Biochemist: The target is hsp70-Hsp90 organizing protein 1-like from Papaver somniferum: MTAVEHAAKEGKREIVEILFPVTSCIPTYPNWTIGGLMEHVHSEAAKKKKKEPEGFEKFLQGKRNGAKAFQDEQYVWAAYWYSQALEVAPTDATLISNRSACYACLQQGSEALMDATECISLRPDWPKAHYRAGVALSVLKRYGEAADAFFKGLTLDPRNKELADAFRDANEARLKCIVPQP

The starting antibody Fv, numbered sequentially along each chain, is: VH: QVQLVQSGAEVKKPGASVKVSCKASGYTLVINRINWVRQAPGQGLEWMGWINLNEGDTNYAQKVQGRVTMTADTSTSTAYMDLRSLRSDDTAVYYCARLLAIITNGKYSYKVVWGQGTTVTVSS VL: DIVMTQTPLSLSVTPGQPASISCKSSQSLDGYFGTSTLYWYLQKPGQPPQLLIYEGSNRASGVPDRFSGSGSGTDFTLKISRVEAEDVGIYYCMQSENGTKTFGQGTKVEIK

Backbone model:
């Protein structure tokens, strides 16, 4: 809490008037004026100042809310909540993989690929990491590279029908992009 | 770009089964779920459930739980809805639908793509 | 399951006049940051439904700004500021909470 916010909380308007002109705007305030600061601090912070979750609680909230949002097809919120959990556990490959899937569903191929590449770096023998890369590359219409990624996943899990089908589909899409249009 | 094309109209007797297909055209690996929604003549919309095309998991509406099976064929990008033990009140238009969520320049938007609908008539 | 109740079930509106449709859910649909798991659809005659409003108040792509959604908790409203002939059809609210979906009964909007 900044000095101007402390002064406002204590109701010391004269001190607020001295500090406010030299305090950088706090972007979360709905109305950055002396009156708006005083009103917000007294009505919102004094009554409803909520403890934000930290550490393990933040991780659990992000993981749970991410999965719920994904279940409800709210992929931007799912990515947001998985990102909150990843602030606590930045090398959790499962959460990174889940966020890659969110970005793919949002047609954000570059973001999906960045996460999938990180998953491969963390767990190179994990077939799902390569599947995520193939999907991201497919969103980017890089079908030859997608086929290579799906094939790597398939070599790690040869019975995986979804990987075999994805490999075949990526190759078919690659050939259609190469063939000149009539 | 992505279209959902459904199978043709069906006429069935009470007690029979019907299997409606929904084929996603275009390159479809990012289609996560297909929802099934039906509409009886002169009635409102009724959600029946969804299937994840890539993982095969499903979730069914309670009213049709036990009578419906949703499946997918990933090699043809086709979802199927199989409704068993048909009754006359199952007469409806059956739609498949998918959500398309997009971020462009940091702005989030939704679009829903619907199949053309499949009329199923259950008559004695 | 969450029950969705719409009122009115039918509206006749003079062209250019406003229309308002209420939707109530049996459970709170509150999300984070002022969003709701509440959606509005329009089904024009002879067509599949089309999405108008997502997450309580956001207009879907291509939806005119005369459509607006508001509300929170269990009470939601769709407003059409000036009804046009192309707005004729049946309006549905839908919840999308906990992996399920439920439609309201629908509100038929007609032009007088």
């Amino acid at each position: 809490m900044t000095a101007v916010e402390h002064a406002a909380k204590e109701g010391k308007r004269e001190i607020v008037e001295i500090l406010f002109p030299v305090t950088s705007c706090i972007p979360t305030y709905p109305n950055w004026t002396i009156g708006g600061l005083m009103e917000h601090v007294h009505s919102e912070a004094a009554k409803k100042k909520k403890k934000e979750p930290e550490g393990f609680e933040k991780f659990l909230q992000g993981k749970r809310n991410g999965a719920k949002a994904f279940q409800d097809e709210q992929y931007v919120w799912a990515a947001y909540w998985y990102s909150q959990a990843l602030e606590v556990a930045p090398t959790d490959a499962t959460l990174i993989s889940n966020r890659s899937a969110c970005y793919a569903c949002l047609q954000q191929g570059s973001e999906a690929l960045m996460d999938a590449t990180e998953c491969i770096s963390l767990r190179p023998d994990w077939p799902k990491a390569h599947y995520r890369a193939g999907v991201a590359l497919s969103v980017l219409k890089r079908y030859g590279e997608a086929a290579d990624a799906f094939f790597k996943g398939l070599t790690l899990d040869p019975r995986n029908k979804e990987l075999a089908d994805a490999f075949r589909d990526a190759n078919e899409a690659r050939l259609k992009c190469i063939v000149p249009q009539p | 770009q992505v279209q959902l094309v459904q199978s043709g109209a069906e006429v069935k007797k009470p007690g029979a089964s019907v299997k409606v297909s929904c084929k996603a055209s275009g390159y479809t690996l990012v289609i996560n779920r297909i929802n099934w929604v039906r509409q009886a003549p002169g009635q409102g919309l009724e959600w029946m459930g969804w299937i994840n095309l890539n993982e095969g998991d499903t979730n069914y509406a309670q009213k049709v739980q036990g009578r419906v099976t949703m499946t997918a064929d990933t090699s043809t990008s086709t979802a199927y809805m199989d409704l068993r033990s048909l009754r006359s009140d199952d007469t409806a238009v059956y739609y498949c639908a998918r959500l398309l969520a997009i971020i462009t320049n940091g702005k989030y938007s939704y679009k829903v793509v619907w199949g053309q609908g499949t009329t199923v008539t259950v008559s004695s | 399951d969450i029950v969705m109740t719409q009122t009115p079930l039918s509206l006749s509106v003079t062209p250019g006049q406003p229309a308002s449709i209420s939707c109530k859910s049996s459970q709170s649909l509150d999300g984070y940051f002022g969003t709701s798991t509440l959606y509005w659809y329009l089904q024009k005659p002879g067509q599949p439904p089309q999405l108008l409003i997502y997450e309580g108040s956001n207009r879907a792509s291509g939806v005119p700004d005369r459509f607006s959604g508001s509300g929170s908790g269990t009470d939601f409203t769709l407003k059409i500021s000036r009804v046009e002939a192309e707005d004729v059809g049946i309006y549905y609210c839908m919840q999308s909470e906990n992996g399920t979906k439920t439609f309201g009964q629908g509100t038929k909007v007609e032009i007088k």

Structural biologist: All structures and binding outcomes here are predicted, not measured.

Biochemist: Tell me whether heavy Ile31→His improves or worsens predicted binding.

Structural biologist: It improves it. In CDR-H1, isoleucine has no steady contact, whereas histidine rests against the target's Phe70 and Cys105 and hydrogen-bonds to its Arg132. A ring that can both pack and bond seems to suit this mixed surface. The substitution carries forward.

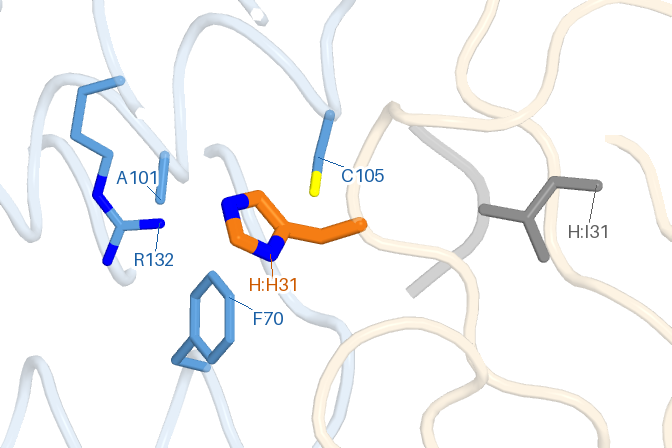
Heavy Ile31→His near target Phe70, Cys105 and Arg132, with the old side chain gray (overlaid on the new pose), the new one orange and the target blue. Dashes in these pictures mark polar contacts in a single prediction; the discussion ignores those that don't recur across predictions.

Biochemist: Does light Glu97→Ala/Asn98→Ser make the modelled binder less effective?

Structural biologist: Yes, far less, and no reliable pose emerges. In CDR-L3, Glu97 forms a salt bridge with target Lys68, and Asn98's backbone bonds to target Asp72. I cannot tell which substitution does the damage.

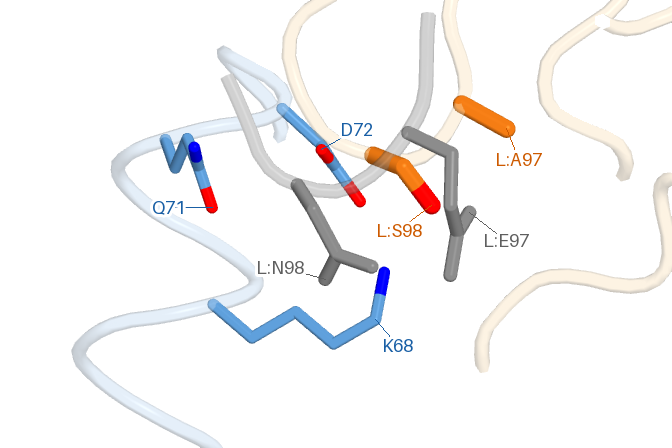
Light Glu97→Ala/Asn98→Ser near target Lys68, Gln71 and Asp72.

Biochemist: With light Tyr32→Phe/Thr37→Ile as the only difference, would predicted binding stay the same?

Structural biologist: No, it would increase, so both CDR-L1 substitutions stay. Phenylalanine keeps tyrosine's contacts with target Asn65, Ala69, Trp77 and Trp81 and adds Lys68. Threonine only grazes target Gln74, while isoleucine packs against it and Asp72. Fuller packing may help, though neither substitution is isolated.

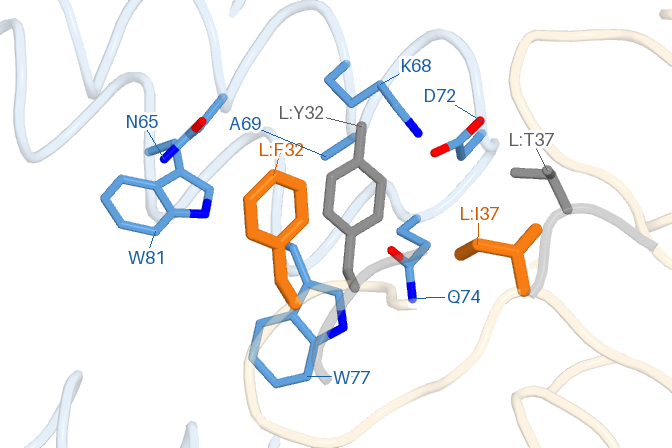
Light Tyr32→Phe/Thr37→Ile near target Lys68, Asp72, Gln74, Trp77 and Trp81.

Biochemist: Is light Thr35→Ile predicted to outperform the best design so far?

Structural biologist: No, it underperforms badly. Both side chains touch target Trp77 from CDR-L1, but only threonine hydrogen-bonds to target Gln74. Its hydroxyl is probably important.

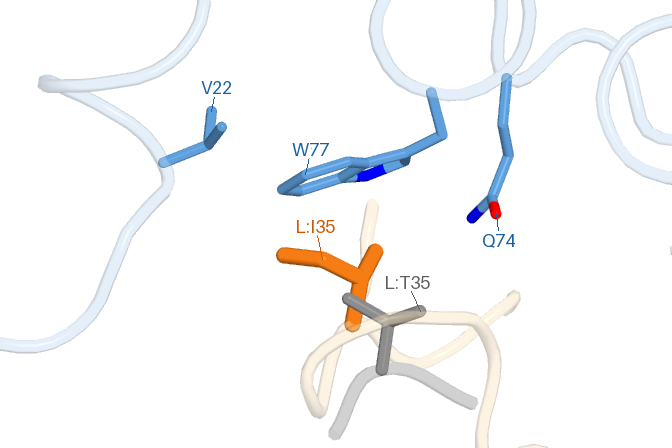
Light Thr35→Ile near target Gln74 and Trp77.

Biochemist: Does the light Phe33→Lys/Glu97→Gln variant lose predicted affinity?

Structural biologist: No, it gains, and both are kept. Phenylalanine contacts target Ala3, His6, Trp77, Tyr80 and Trp81; lysine retains only Trp77. Glutamine gives up the salt bridge to target Lys68 but also removes a negative charge beside target Asp72. That relief might help, although the contacts hardly explain the gain.

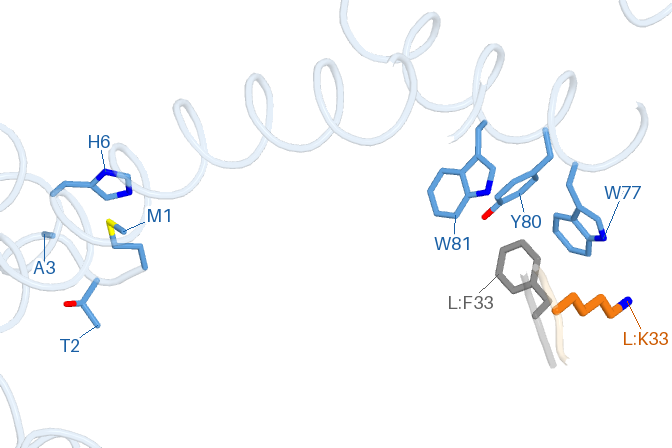
Light Phe33→Lys near target Trp77, Tyr80 and Trp81.

Biochemist: How does light Phe32→Met/Glu55→Asn compare in the predictions?

Structural biologist: It is worse. Methionine preserves phenylalanine's contacts, but asparagine in CDR-L2 merely leans on target Gln74, where glutamate makes a hydrogen bond. The shorter reach is a plausible cause, though not an isolated one.

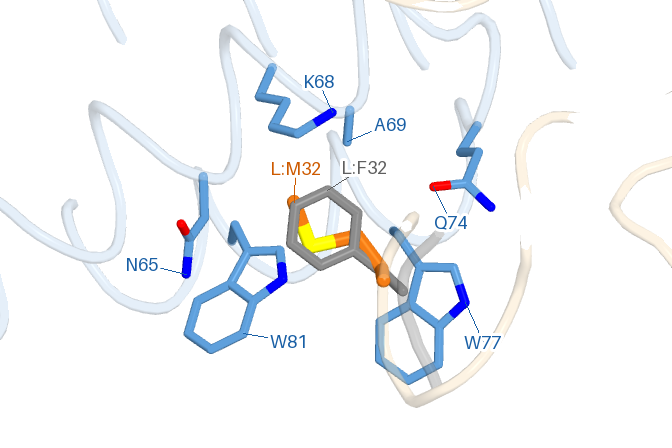
Light Phe32→Met near target Lys68, Trp77 and Trp81.

Biochemist: Is light Lys33→Trp expected to make the binder less effective?

Structural biologist: Yes, less effective. Like lysine, the bulky ring packs only against target Trp77, and elsewhere heavy Asn54 loses its hydrogen bond to target Tyr131. The local contacts offer no clear reason.

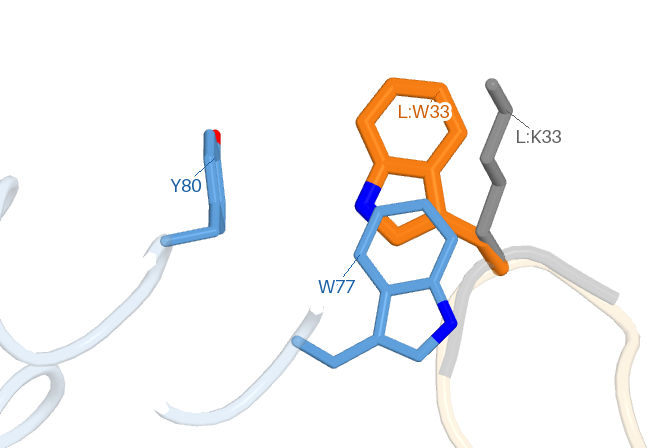
Light Lys33→Trp near target Trp77 and Tyr80.

Biochemist: Would heavy Arg33→Phe/light Phe32→Ala leave predicted binding unchanged?

Structural biologist: No, it would fall sharply, with no trustworthy pose. The pair removes the CDR-H1 arginine that bonds to target Gln71's backbone and the ring lying against target Trp77 and Trp81. Either loss could matter.

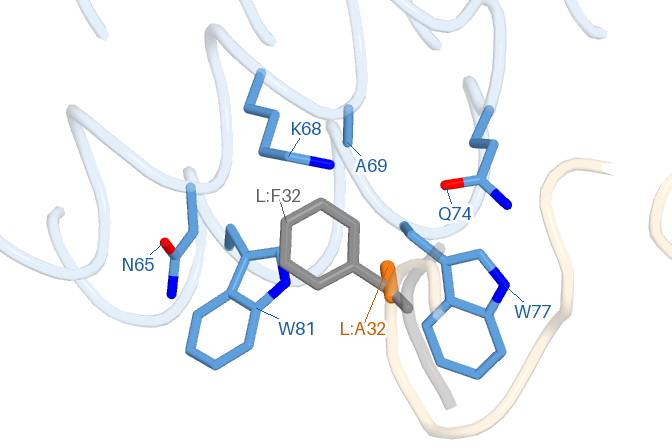
Light Phe32→Ala near target Gln74, Trp77 and Trp81.

Biochemist: Does heavy Leu99→Arg/light Glu55→Thr beat the best design so far in modelled binding?

Structural biologist: No, it falls far behind. Leucine in CDR-H3 packs against target Glu73; arginine instead bonds to that residue's backbone and contacts target Tyr75, forming no salt bridge. Threonine loses the hydrogen bond to target Gln74. Both replacements of light Glu55 break that bond, which suggests it matters, though each has a companion substitution.

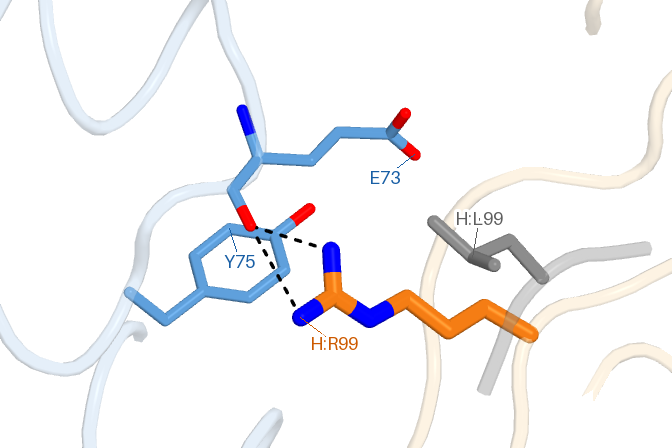
Heavy Leu99→Arg near target Glu73 and Tyr75.

Biochemist: Does heavy Tyr108→Lys/light Ser96→Thr cost predicted affinity?

Structural biologist: Yes, a great deal. The CDR-H3 tyrosine covers target Val76 and Leu106. Lysine keeps Leu106 and bonds to target Gln108 but abandons Val76, and a charge may suit that nonpolar patch poorly. Light position 96 makes only glancing contact either way. New salt bridges elsewhere do not rescue the variant.

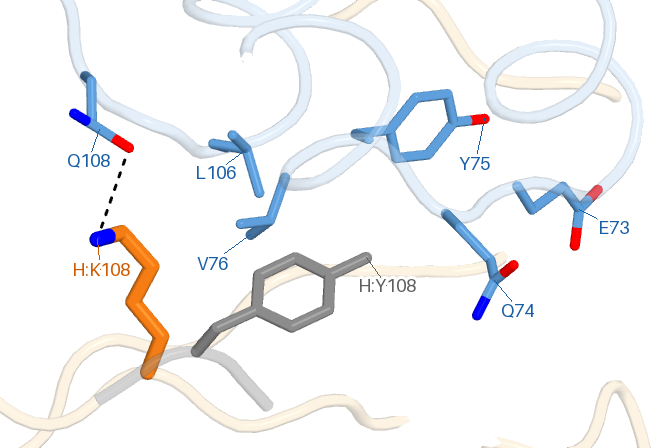
Heavy Tyr108→Lys near target Val76, Leu106 and Gln108.

Biochemist: Tell me whether heavy Val30→Ile/light Phe32→Arg is predicted to bind better or worse.

Structural biologist: Far worse. Valine touches target Ala104 and Cys105, isoleucine only Ala104. Arginine still reaches the target's tryptophans but loses packing on Asn65, Lys68 and Ala69, and brings a positive charge near Lys68. Repulsion plausibly contributes.

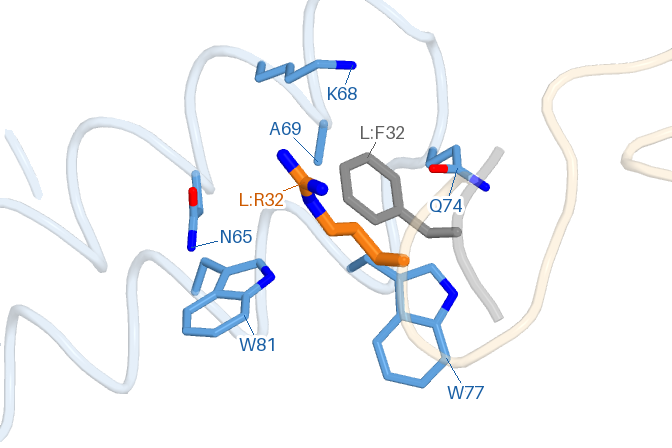
Light Phe32→Arg near target Lys68, Trp77 and Trp81.

Biochemist: Does heavy Tyr108→Phe/light Phe32→Trp weaken computed binding?

Structural biologist: Yes, it is weaker. Without its hydroxyl, heavy position 108 keeps target Leu106 but loses Val76, as with lysine. Tryptophan, though larger, drops the contact with target Lys68. Either could be responsible.

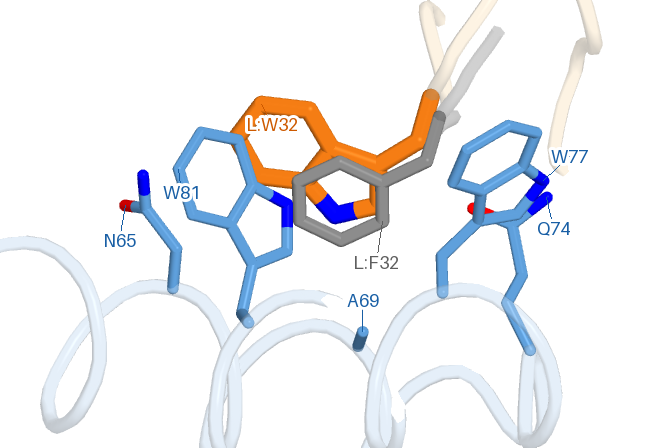
Light Phe32→Trp near target Trp77 and Trp81, with the old binder overlaid on the new pose.

Biochemist: Would predicted binding hold steady with heavy Ala101→Val/light Phe32→Thr?

Structural biologist: No, it would rise, and both carry forward. In CDR-H3, alanine only brushes target Leu106, while valine packs against it. Threonine gives up target Asn65, Lys68 and Ala69 but still touches both tryptophans and adds a hydrogen bond to Trp81. The pose shifts, bringing heavy Ile103 and Tyr108 onto target Pro27, so the gain may reflect the whole rearrangement.

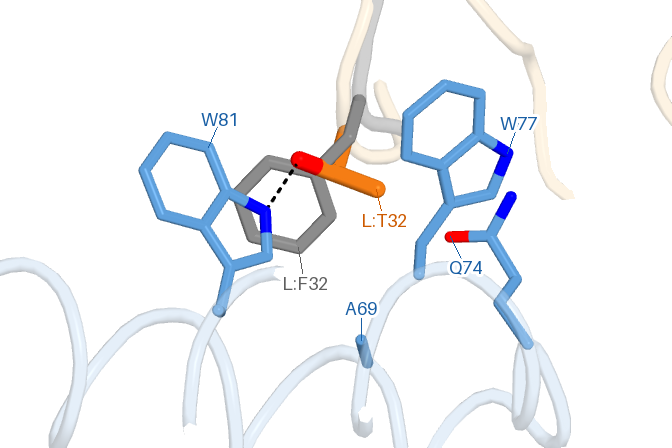
Light Phe32→Thr near target Gln74, Trp77 and Trp81, with the old binder overlaid on the new pose.

Biochemist: Is heavy Leu53→Tyr/Gly106→Arg predicted to outperform that design?

Structural biologist: No, they perform about alike, so neither substitution is kept. Leucine in CDR-H2 has no steady contact, whereas tyrosine bonds to target Asp169 and, through its backbone, Tyr131. Arginine in CDR-H3, like glycine, just skims target Cys25 and Trp32. The added bonds bring no evident net benefit.

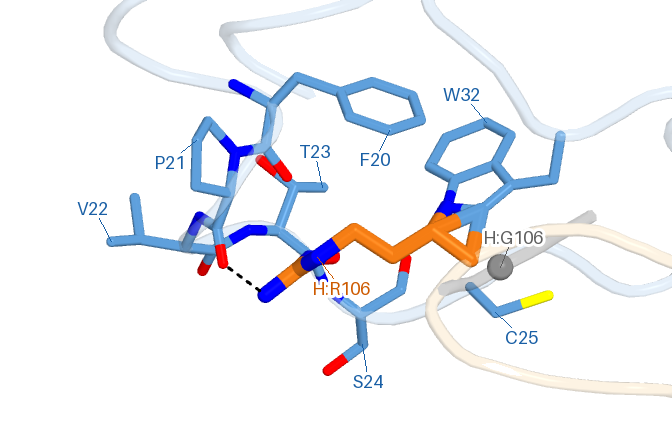
Heavy Gly106→Arg near target Cys25 and Trp32, with the old binder overlaid on the new pose.

Biochemist: Does heavy Glu55→Asp/light Thr32→Gly lose modelled affinity?

Structural biologist: No, it is roughly preserved, and the best design so far stands. The shorter aspartate in CDR-H2 loses the salt bridge to target Arg132, and glycine retains only the backbone bond to target Gln74. The pose shifts, and heavy Leu29 settles against target Val135, Phe150 and Ala166, perhaps compensating.

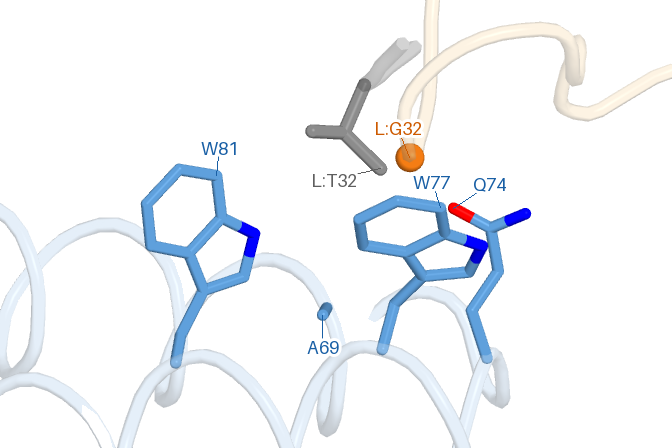
Light Thr32→Gly near target Gln74, Trp77 and Trp81.

Biochemist: Is light Lys33→Ile better or worse for predicted binding?

Structural biologist: Worse. In the current pose, lysine lies along target Trp77, Tyr80 and Trp81 and hydrogen-bonds to Tyr80. Isoleucine keeps only the tryptophans, and light Thr32 loses its backbone bond to target Gln74. With the tryptophan variant, this suggests the site prefers a flexible chain with a polar tip.

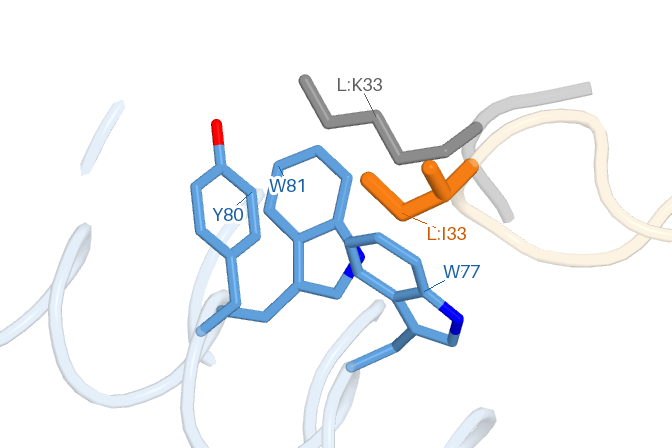
Light Lys33→Ile near target Trp77, Tyr80 and Trp81.

Biochemist: Does heavy Arg33→Ser/light Thr35→Pro render the modelled binder less effective?

Structural biologist: Yes, drastically, leaving no dependable pose. Arginine bonds to target Gln71's backbone and packs against Glu73, while threonine bonds to target Gln74. Serine is much shorter, and proline lacks the hydroxyl and constrains the loop. The pair obscures the cause, though losing that hydroxyl is costly with isoleucine too.

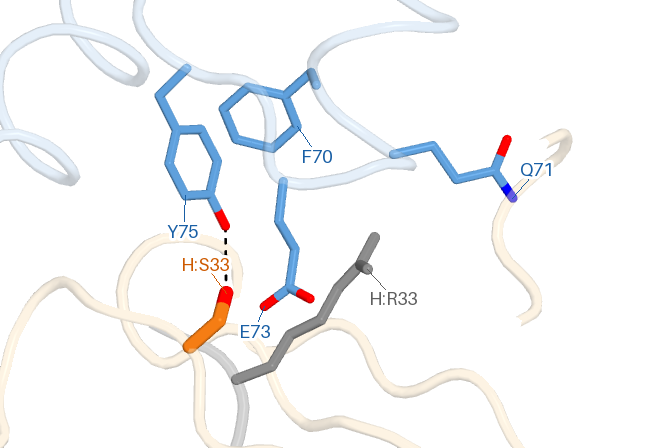
Heavy Arg33→Ser near target Gln71 and Glu73.

Biochemist: Which design is best overall?

Structural biologist: The one with heavy Ile31→His/Ala101→Val and light Tyr32→Thr/Phe33→Lys/Thr37→Ile/Glu97→Gln. It is predicted to bind far better than the start, with a confidently modelled interface. Its sequence is: VH: QVQLVQSGAEVKKPGASVKVSCKASGYTLVHNRINWVRQAPGQGLEWMGWINLNEGDTNYAQKVQGRVTMTADTSTSTAYMDLRSLRSDDTAVYYCARLLVIITNGKYSYKVVWGQGTTVTVSS VL: DIVMTQTPLSLSVTPGQPASISCKSSQSLDGTKGTSILYWYLQKPGQPPQLLIYEGSNRASGVPDRFSGSGSGTDFTLKISRVEAEDVGIYYCMQSQNGTKTFGQGTKVEIK

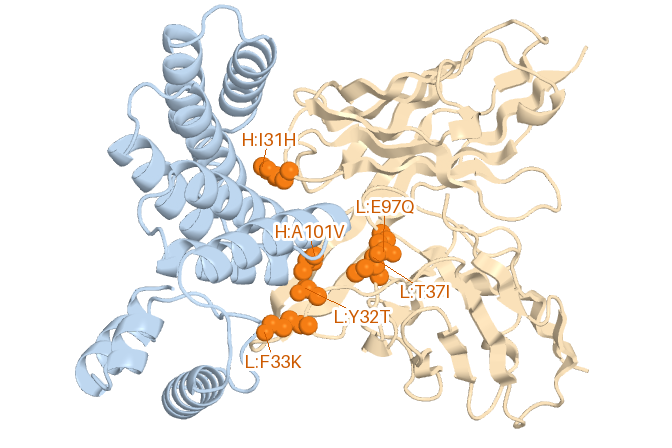
The whole final complex, with the target pale blue, the binder pale orange and the substituted side chains as orange spheres.

Biochemist: What does this target want from a binder?

Structural biologist: The predictions favor polar partners along the target's Gln71 to Gln74. Light Thr35 and Glu55 bond to Gln74, heavy Arg33 to Gln71's backbone and light Asn98's backbone to Asp72, while light Lys101 pairs with Glu73. Thr35 has the clearest individual support.

Around them, the predictions favor nonpolar packing: light Ile37 against target Asp72 and Gln74, heavy Leu99 against Glu73, and heavy Val101, Ile103 and Tyr108 across Pro27, Val76 and Leu106. The target's Trp77, Tyr80 and Trp81 are well served by light Thr32 and Lys33, which both pack and hydrogen-bond. Histidine at heavy 31 helps when introduced, though its contacts do not persist in the final pose.

They disfavor tryptophan or isoleucine at light 33 and losing the bonds to target Gln74. On evidence from paired substitutions only, they also argue against replacing heavy Arg33 or Tyr108, or putting a positive charge at light 32, beside target Lys68.